The starting design was an antibody Fv modeled against a DUF4164 family protein from Gammaproteobacteria, and it sat across a largely helical, highly charged surface.

Target sequence: MSNDTLDKLREELDDLGERLKRERDELQVKLNLAKLEAREEWDEAEHKWEHFRAKAARVGREAGEASKEVGAAARLLAEEVKEAYRRIRRLL

Starting design: VH: EVQLVESGGGLVQPGGSLRLSCATSGYTFLHSDFHWMRQAPGKGLEWVAGIKSILEYPSHNQRFMDRFTISVDKSTSTAYMQMNSLRAEDTAVYYCARQLDGDPPYNAGELYVWGQGTLVTVSS VL: DIQMTQSPSSLSASVGDRVTITCRASQDIDVFVNWYQQKPGKAPKLLIYYDDLLASGVPSRFSGSGSGTDYTLTISSLQPEDFATYYCQQSYRKPQTFGQGTKVEIK

In silico complex, binder last:
Amino acid sequence: MSNDTLDKLREELDDLGERLKRERDELQVKLNLAKLEAREEWDEAEHKWEHFRAKAARVGREAGEASKEVGAAARLLAEEVKEAYRRIRRLL
Amino acid sequence: EVQLVESGGGLVQPGGSLRLSCATSGYTFLHSDFHWMRQAPGKGLEWVAGIKSILEYPSHNQRFMDRFTISVDKSTSTAYMQMNSLRAEDTAVYYCARQLDGDPPYNAGELYVWGQGTLVTVSS
Amino acid sequence: DIQMTQSPSSLSASVGDRVTITCRASQDIDVFVNWYQQKPGKAPKLLIYYDDLLASGVPSRFSGSGSGTDYTLTISSLQPEDFATYYCQQSYRKPQTFGQGTKVEIK
């Protein structure tokens, strides 16, 4: 993977991370964890969010094709986080 | 450098209660998750409880069967742990630790800052 | 609960030696492993998080590696200030759990 391609991947993941964090912050303000269902959904979402952060942090620490694979995993995790937040919004 | 200050430890008889405190700055308090760990003399580390400050959402190690309850007070920027029905086996140094809430992935590395601990001694 | 089995329980080594400490989880913990250093009378200090990321201010002679259930802390060239007890910790599932510790003694 070229340095230019790696830099673009980092920018993409930083962008995804910032958008997800804004949504997370909004949900935290609105969420009522008195309901067991809301607690379960939030705990699952937090686990996926932390997993996304862990994968995104490794991009650029791996050689070439390994960074591409880690980046792809991070994108998939970002979609899982988005879906989890959508489920949480339905509980608001 | 941010520091955590624990207090509330001391000598107590079996069956007694103590409340531990962990104080920090208000800004970092709202952006932090707090944890209590303990370490018995000469022994390893054990996680007791954690709480997400902004949500006031606690989690407790069920090994302690609800004897220990973590909480936060946003108005005083303080995390607490109420310890009830204390036993000799609860004698330990209790540490408060902080995990910063998430920043961009490459800044996620400062997960814990630990206080210096407060000693709880449970003795007849 | 996830058990963390750490080995060895203690070791004695000379300045400049390479030291390896291992930690095995009772189930897959997908790189959610932290490593701590604790000196006598002091609070633990974070060295490594997410398996292999070096915490701020930690010397580069410390490194982490592993996957699945098996994780390793390595000190590439032991220094006198590395006399301490080392703990692994999983943060994959609650309750978070620690290994039993490895005491590193300098000859």

Numbering runs sequentially along each chain. Binder residues are marked heavy or light, and all others belong to the target. Both the complexes and the binding outcomes were computed, not measured.

In CDR-H2, heavy L55 and Y57 lay against the target around L33 and W42, while heavy K52 formed a salt bridge with E46. From CDR-H3, heavy D101 paired with R24. Light D30, F32 and Y92 gathered around target H47, E50 and H51, and CDR-L2 reached A54, R58 and R61. Each variant was compared with the template, the best design up to that point, beginning with this one.

## Variant 1: heavy Y106L

The heavy Y106L variant was predicted to bind about as well as the template. Neither side chain made steady target contact from this CDR-H3 position. Elsewhere, light Y50 gained a hydrogen bond to target E50, while heavy D101 came near that same acid, possibly offsetting it. The change was not kept.

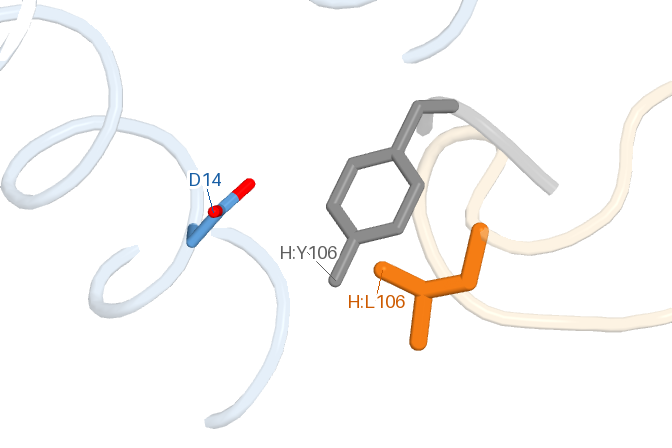
Heavy Y106L is shown near target D14, with the old side chain gray, the new one orange and target residues blue. Here and below, any dashes link polar atoms that lie close in one sampled model; the text goes by what most predictions agree on, which may be fewer bonds.

## Variant 2: heavy L55P

Heavy L55P was modeled as binding more weakly and was dropped. The leucine had rested against target Q28, L33 and W42, whereas the proline variant could not be placed reliably. Proline restricts the backbone and lacks an amide hydrogen, so it may have distorted CDR-H2.

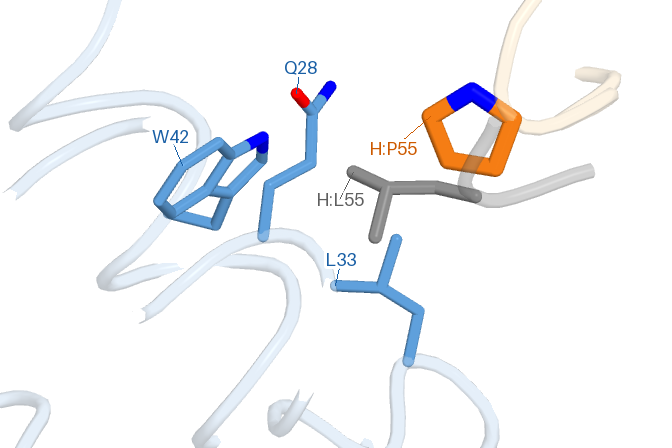
Heavy L55P is shown with target Q28, L33 and W42.

## Variant 3: heavy Y57F + A108P

The model suggested that heavy Y57F + A108P left affinity far lower, and both were discarded. Heavy Y57 had lain against target L33, R39, W42 and D43, hydrogen-bonding to the last; heavy A108 had no steady contact. No dependable pose emerged. The missing hydroxyl, a stiffened CDR-H3 or both could have been responsible.

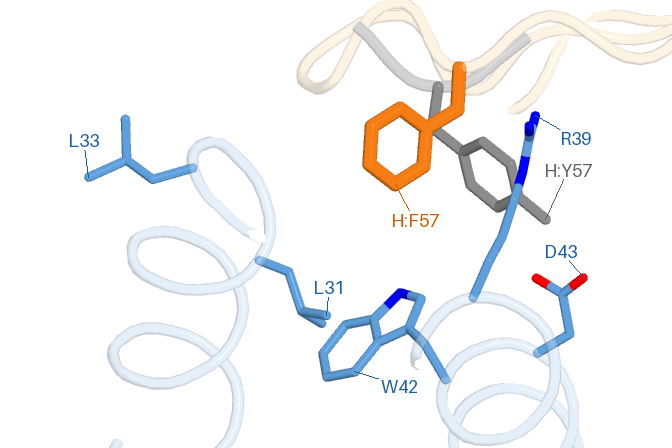
Heavy Y57F is shown with target L31, L33, R39, W42 and D43.

## Variant 4: heavy A108Y

With heavy A108Y introduced, predicted affinity held steady. The tyrosine reached target R53, a contact the alanine had lacked. Aromatic rings can stack favorably on arginine, but this one brought no evident benefit, and the template stood.

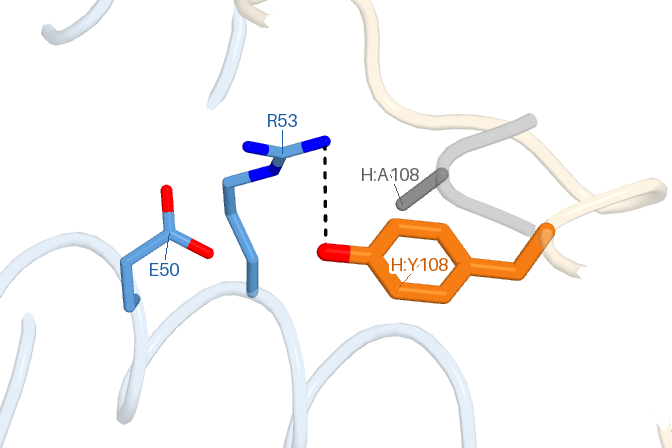
Heavy A108Y is shown with target E50 and R53.

## Variant 5: light D30L

Light D30L cost a great deal of predicted affinity and was rejected. In CDR-L1, the aspartate had hydrogen-bonded to target H51. A leucine side chain cannot make that bond, and the variant found no convincing placement, suggesting that the histidine needed a polar partner here.

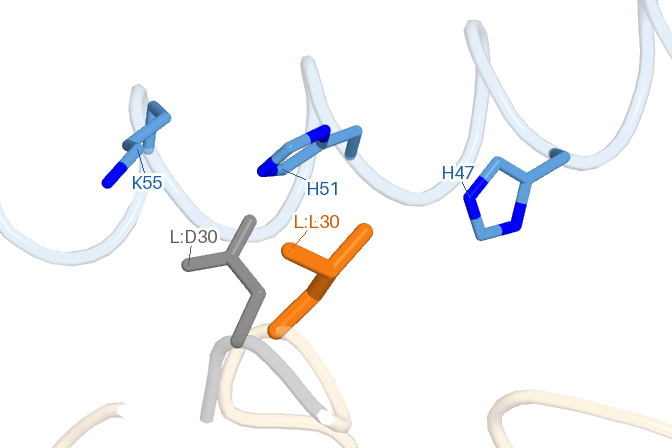
Light D30L, laid onto the earlier pose, is shown with target H47, H51 and K55.

## Variant 6: heavy Y57F + light D30G

The heavy Y57F + light D30G variant was expected to be less able to bind, so neither change was kept. Together they removed the groups that had hydrogen-bonded to target D43 and H51, and the pose became uncertain. Their separate contributions could not be told apart.

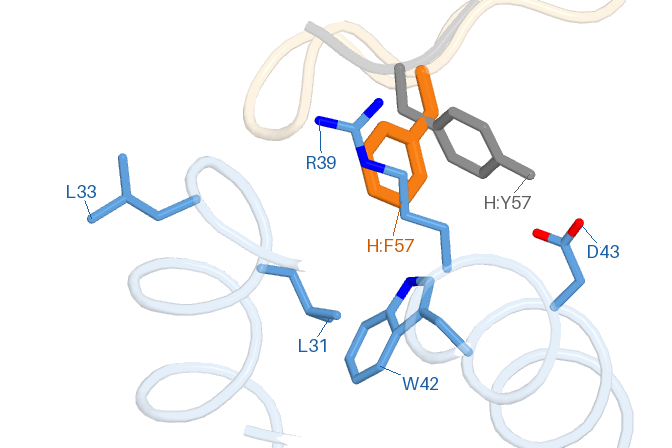
Heavy Y57F is shown with target L31, L33, R39, W42 and D43.

## Variant 7: heavy P105Y

Heavy P105Y was computed to bind about as strongly as the template, which stayed in place. Neither proline nor tyrosine touched the target consistently, so the added ring apparently had nothing to engage from this part of CDR-H3.

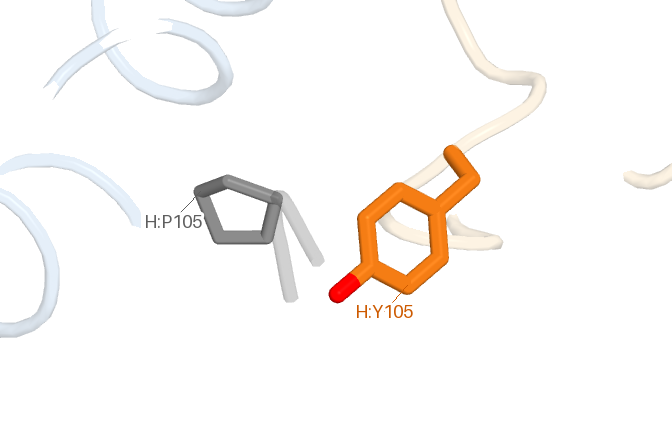
Heavy P105Y is shown with the old binder laid onto the new pose and no target residue close enough to draw.

## Variant 8: heavy G102A

The model suggested that heavy G102A left affinity roughly where it was. The glycine had only grazed target K21. In a shifted pose, the alanine's backbone hydrogen-bonded to R53, and heavy D103 paired with K21. These new contacts yielded no net advantage, and the change was set aside.

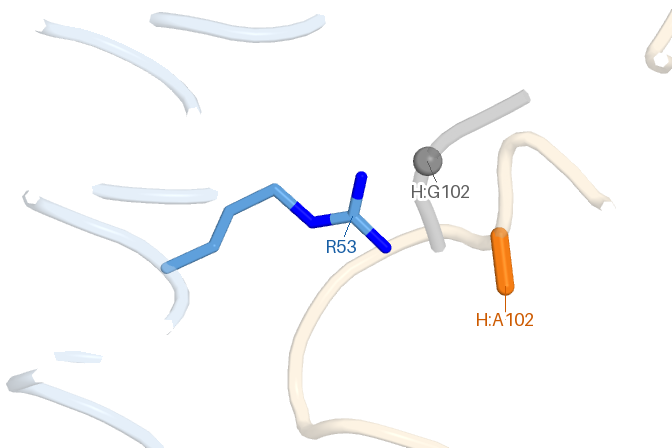
Heavy G102A is shown with target R53.

## Variant 9: heavy Y57E

With heavy Y57E introduced, predicted affinity fell, and the tyrosine was retained. The variant had no trustworthy pose. Glutamate probably suited the site poorly because it removed the ring lying against target L33 and W42 and would bring negative charge near D43.

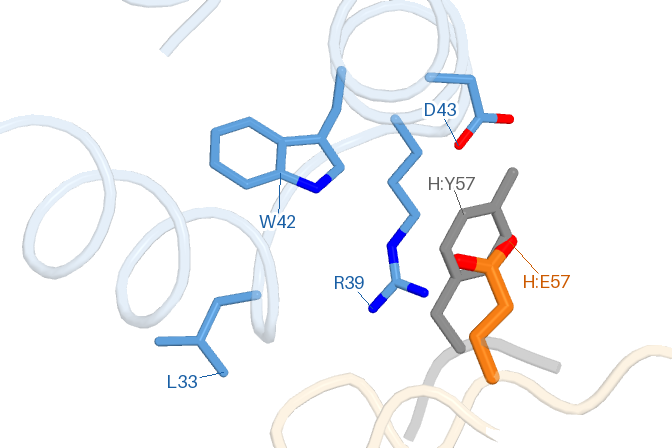
Heavy Y57E is shown with target L33, R39, W42 and D43.

## Variant 10: heavy L55T + L100D

Heavy L55T + L100D brought a gain in predicted affinity, and this variant became the template. The threonine only brushed target Q28 and V29, giving up the leucine's packing. In CDR-H3, heavy D100 formed a salt bridge with R53, where leucine had made no steady contact.

The pose shifted as well: light Y50 hydrogen-bonded to E50 and the light L54 backbone to R61, while heavy Y57 lost its bond to D43. The new charge pair was a plausible source of the gain, but neither change was tested alone.

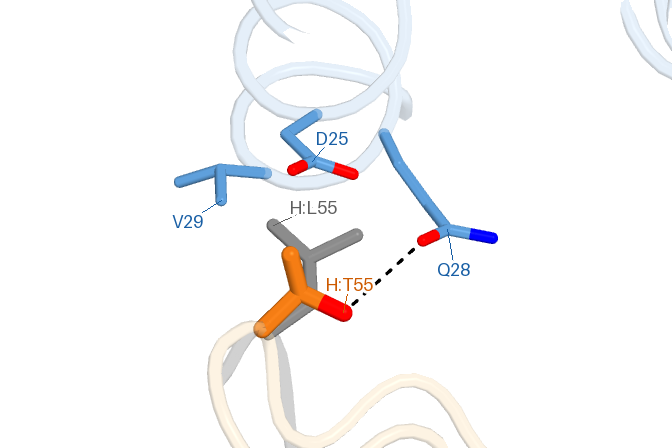
Heavy L55T is shown with target D25, Q28 and V29, the old binder laid onto the new pose.

## Variant 11: heavy T55I

The heavy T55I variant was predicted to be about as able to bind as the new template. Isoleucine settled against target Q28, V29 and L33, where threonine had made only glancing contact. Fuller packing here seemed to matter little, and threonine stayed.

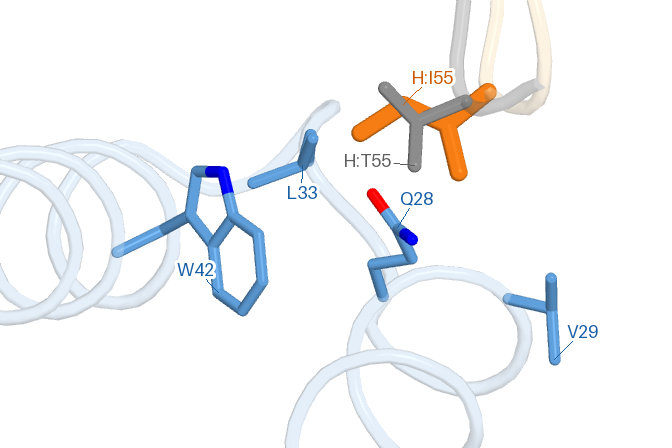
Heavy T55I is shown with target Q28, V29, L33 and W42, the old binder laid onto the new pose.

## Variant 12: light D30E

Light D30E was modeled as binding more strongly and was carried forward. Glutamate preserved the hydrogen bond to target H51, though not the aspartate's packing against it. Elsewhere, heavy Y106 came to rest on E18, K21 and W49, and light Y50 lost its bond to E50. The longer acid may have held the histidine while allowing the Fv to settle differently.

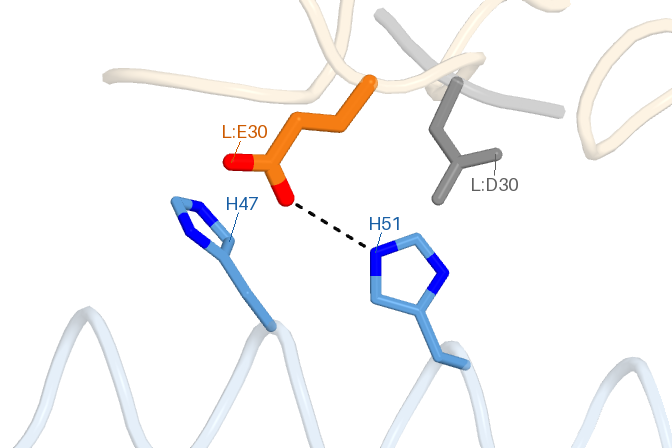
Light D30E is shown with target H47 and H51.

## Variant 13: light D52V

The model suggested that light D52V left affinity far lower, and it was discarded. The CDR-L2 aspartate had formed a salt bridge with target R58; valine offered only a backbone hydrogen bond to R61. The pose moved, separating heavy D100 from R53 and heavy Y106 from G17 and E18. The R58 pair therefore seemed to help position the whole Fv.

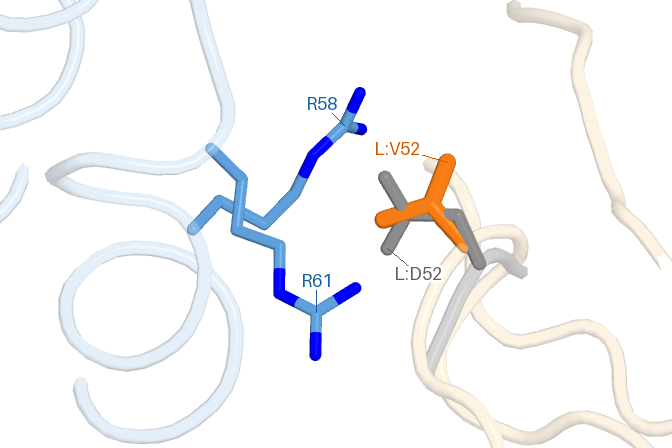
Light D52V is shown with target R58 and R61, the old binder laid onto the new pose.

## Variant 14: heavy Q99K

With heavy Q99K introduced, predicted affinity rose, and the variant became the template. Glutamine had made no steady contact, whereas the long, positive lysine formed a salt bridge with target E50, a likely reason for the gain. Heavy D101 also moved clear of the like-charged D25. Heavy I54 and Y57 picked up packing against V29 and A34, respectively, while heavy Y106 left W49.

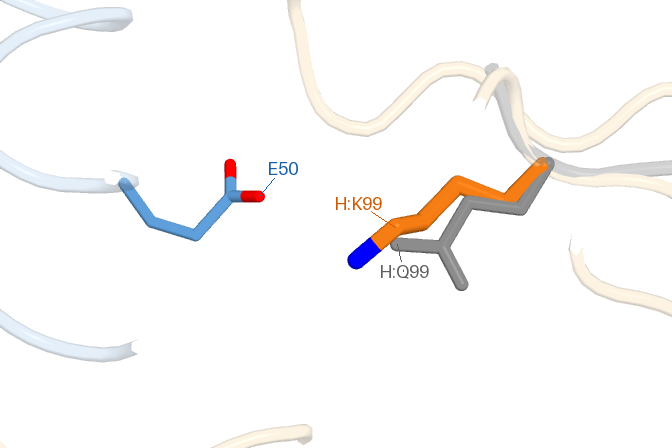
Heavy Q99K is shown with target E50.

## Variant 15: heavy D101E

As a result of heavy D101E, much predicted affinity was lost, so aspartate remained. Glutamate still paired with target R24, but neighboring heavy D100 lost its salt bridge with R53, and heavy K99 ended up near that positive arginine. The extra methylene apparently upset the arrangement of adjacent charges in CDR-H3.

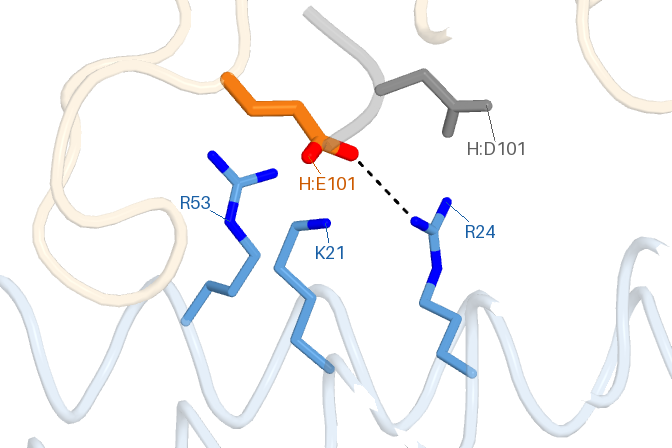
Heavy D101E is shown with target K21, R24 and R53, the old binder laid onto the new pose.

## Variant 16: heavy Y106L

On this later template, the heavy Y106L variant was again expected to bind about equally well. Tyrosine now lay against target D14 and A56; leucine kept those contacts and added L13, F52 and R53. Heavy P105 also gained packing on E18 and K21 and a backbone hydrogen bond to R53. The position appeared to tolerate either side chain, and the change was not adopted.

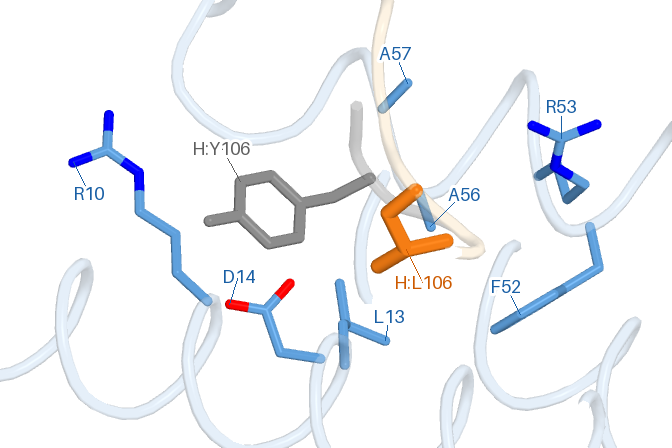
Heavy Y106L is shown with target residues including L13, D14, F52, R53 and A56.

## Variant 17: light L54Y

Light L54Y was computed to bind far more weakly and was rejected. The leucine's backbone had hydrogen-bonded to target R61, which the tyrosine scarcely reached, and light E30 lost its bond to H51. Since tyrosine has the same backbone groups, its bulk may have disturbed how CDR-L2 sat.

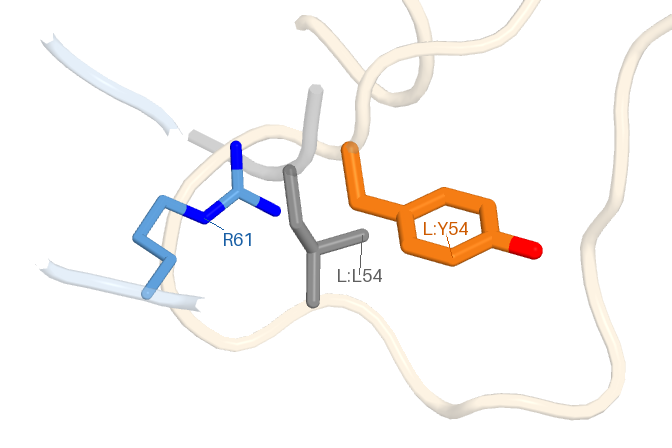
Light L54Y is shown with target R61.

## What the predictions favored

The best design was variant 14, carrying heavy L55T + Q99K + L100D and light D30E. Its modeled interface was confident, and it was predicted to bind far better than the starting design.

Final design: VH: EVQLVESGGGLVQPGGSLRLSCATSGYTFLHSDFHWMRQAPGKGLEWVAGIKSITEYPSHNQRFMDRFTISVDKSTSTAYMQMNSLRAEDTAVYYCARKDDGDPPYNAGELYVWGQGTLVTVSS VL: DIQMTQSPSSLSASVGDRVTITCRASQDIEVFVNWYQQKPGKAPKLLIYYDDLLASGVPSRFSGSGSGTDYTLTISSLQPEDFATYYCQQSYRKPQTFGQGTKVEIK

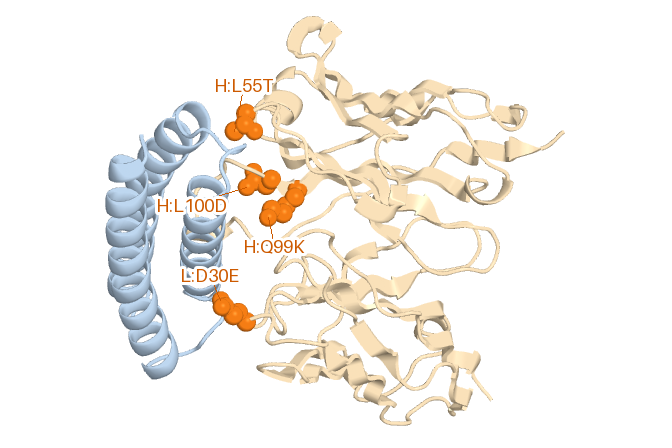
The final complex is shown with the target pale blue, the binder pale orange and side chains that differ from the start as orange spheres.

Above all, the predictions favored well-placed complementary charges. In CDR-H3, that meant lysine at heavy 99 for target E50 and aspartates at heavy 100 and 101 for R53 and R24. They also favored an acid at light 52 for R58, glutamate at light 30 for H51, and leucine at light 54, whose backbone met R61.

Heavy Y57 was best left as tyrosine beside target L33, although phenylalanine was never tried alone. Heavy K52 paired with E46, and light F32, Y50 and Y92 covered the stretch from H47 to A54, but these were never varied. Added packing at heavy 55, 106 or 108 brought no clear predicted gain.

The changes to avoid, according to the models, were hydrophobic replacements for the acids at light 30 and 52, a longer acid at heavy 101, proline at heavy 55, glutamate at heavy 57 and tyrosine at light 54.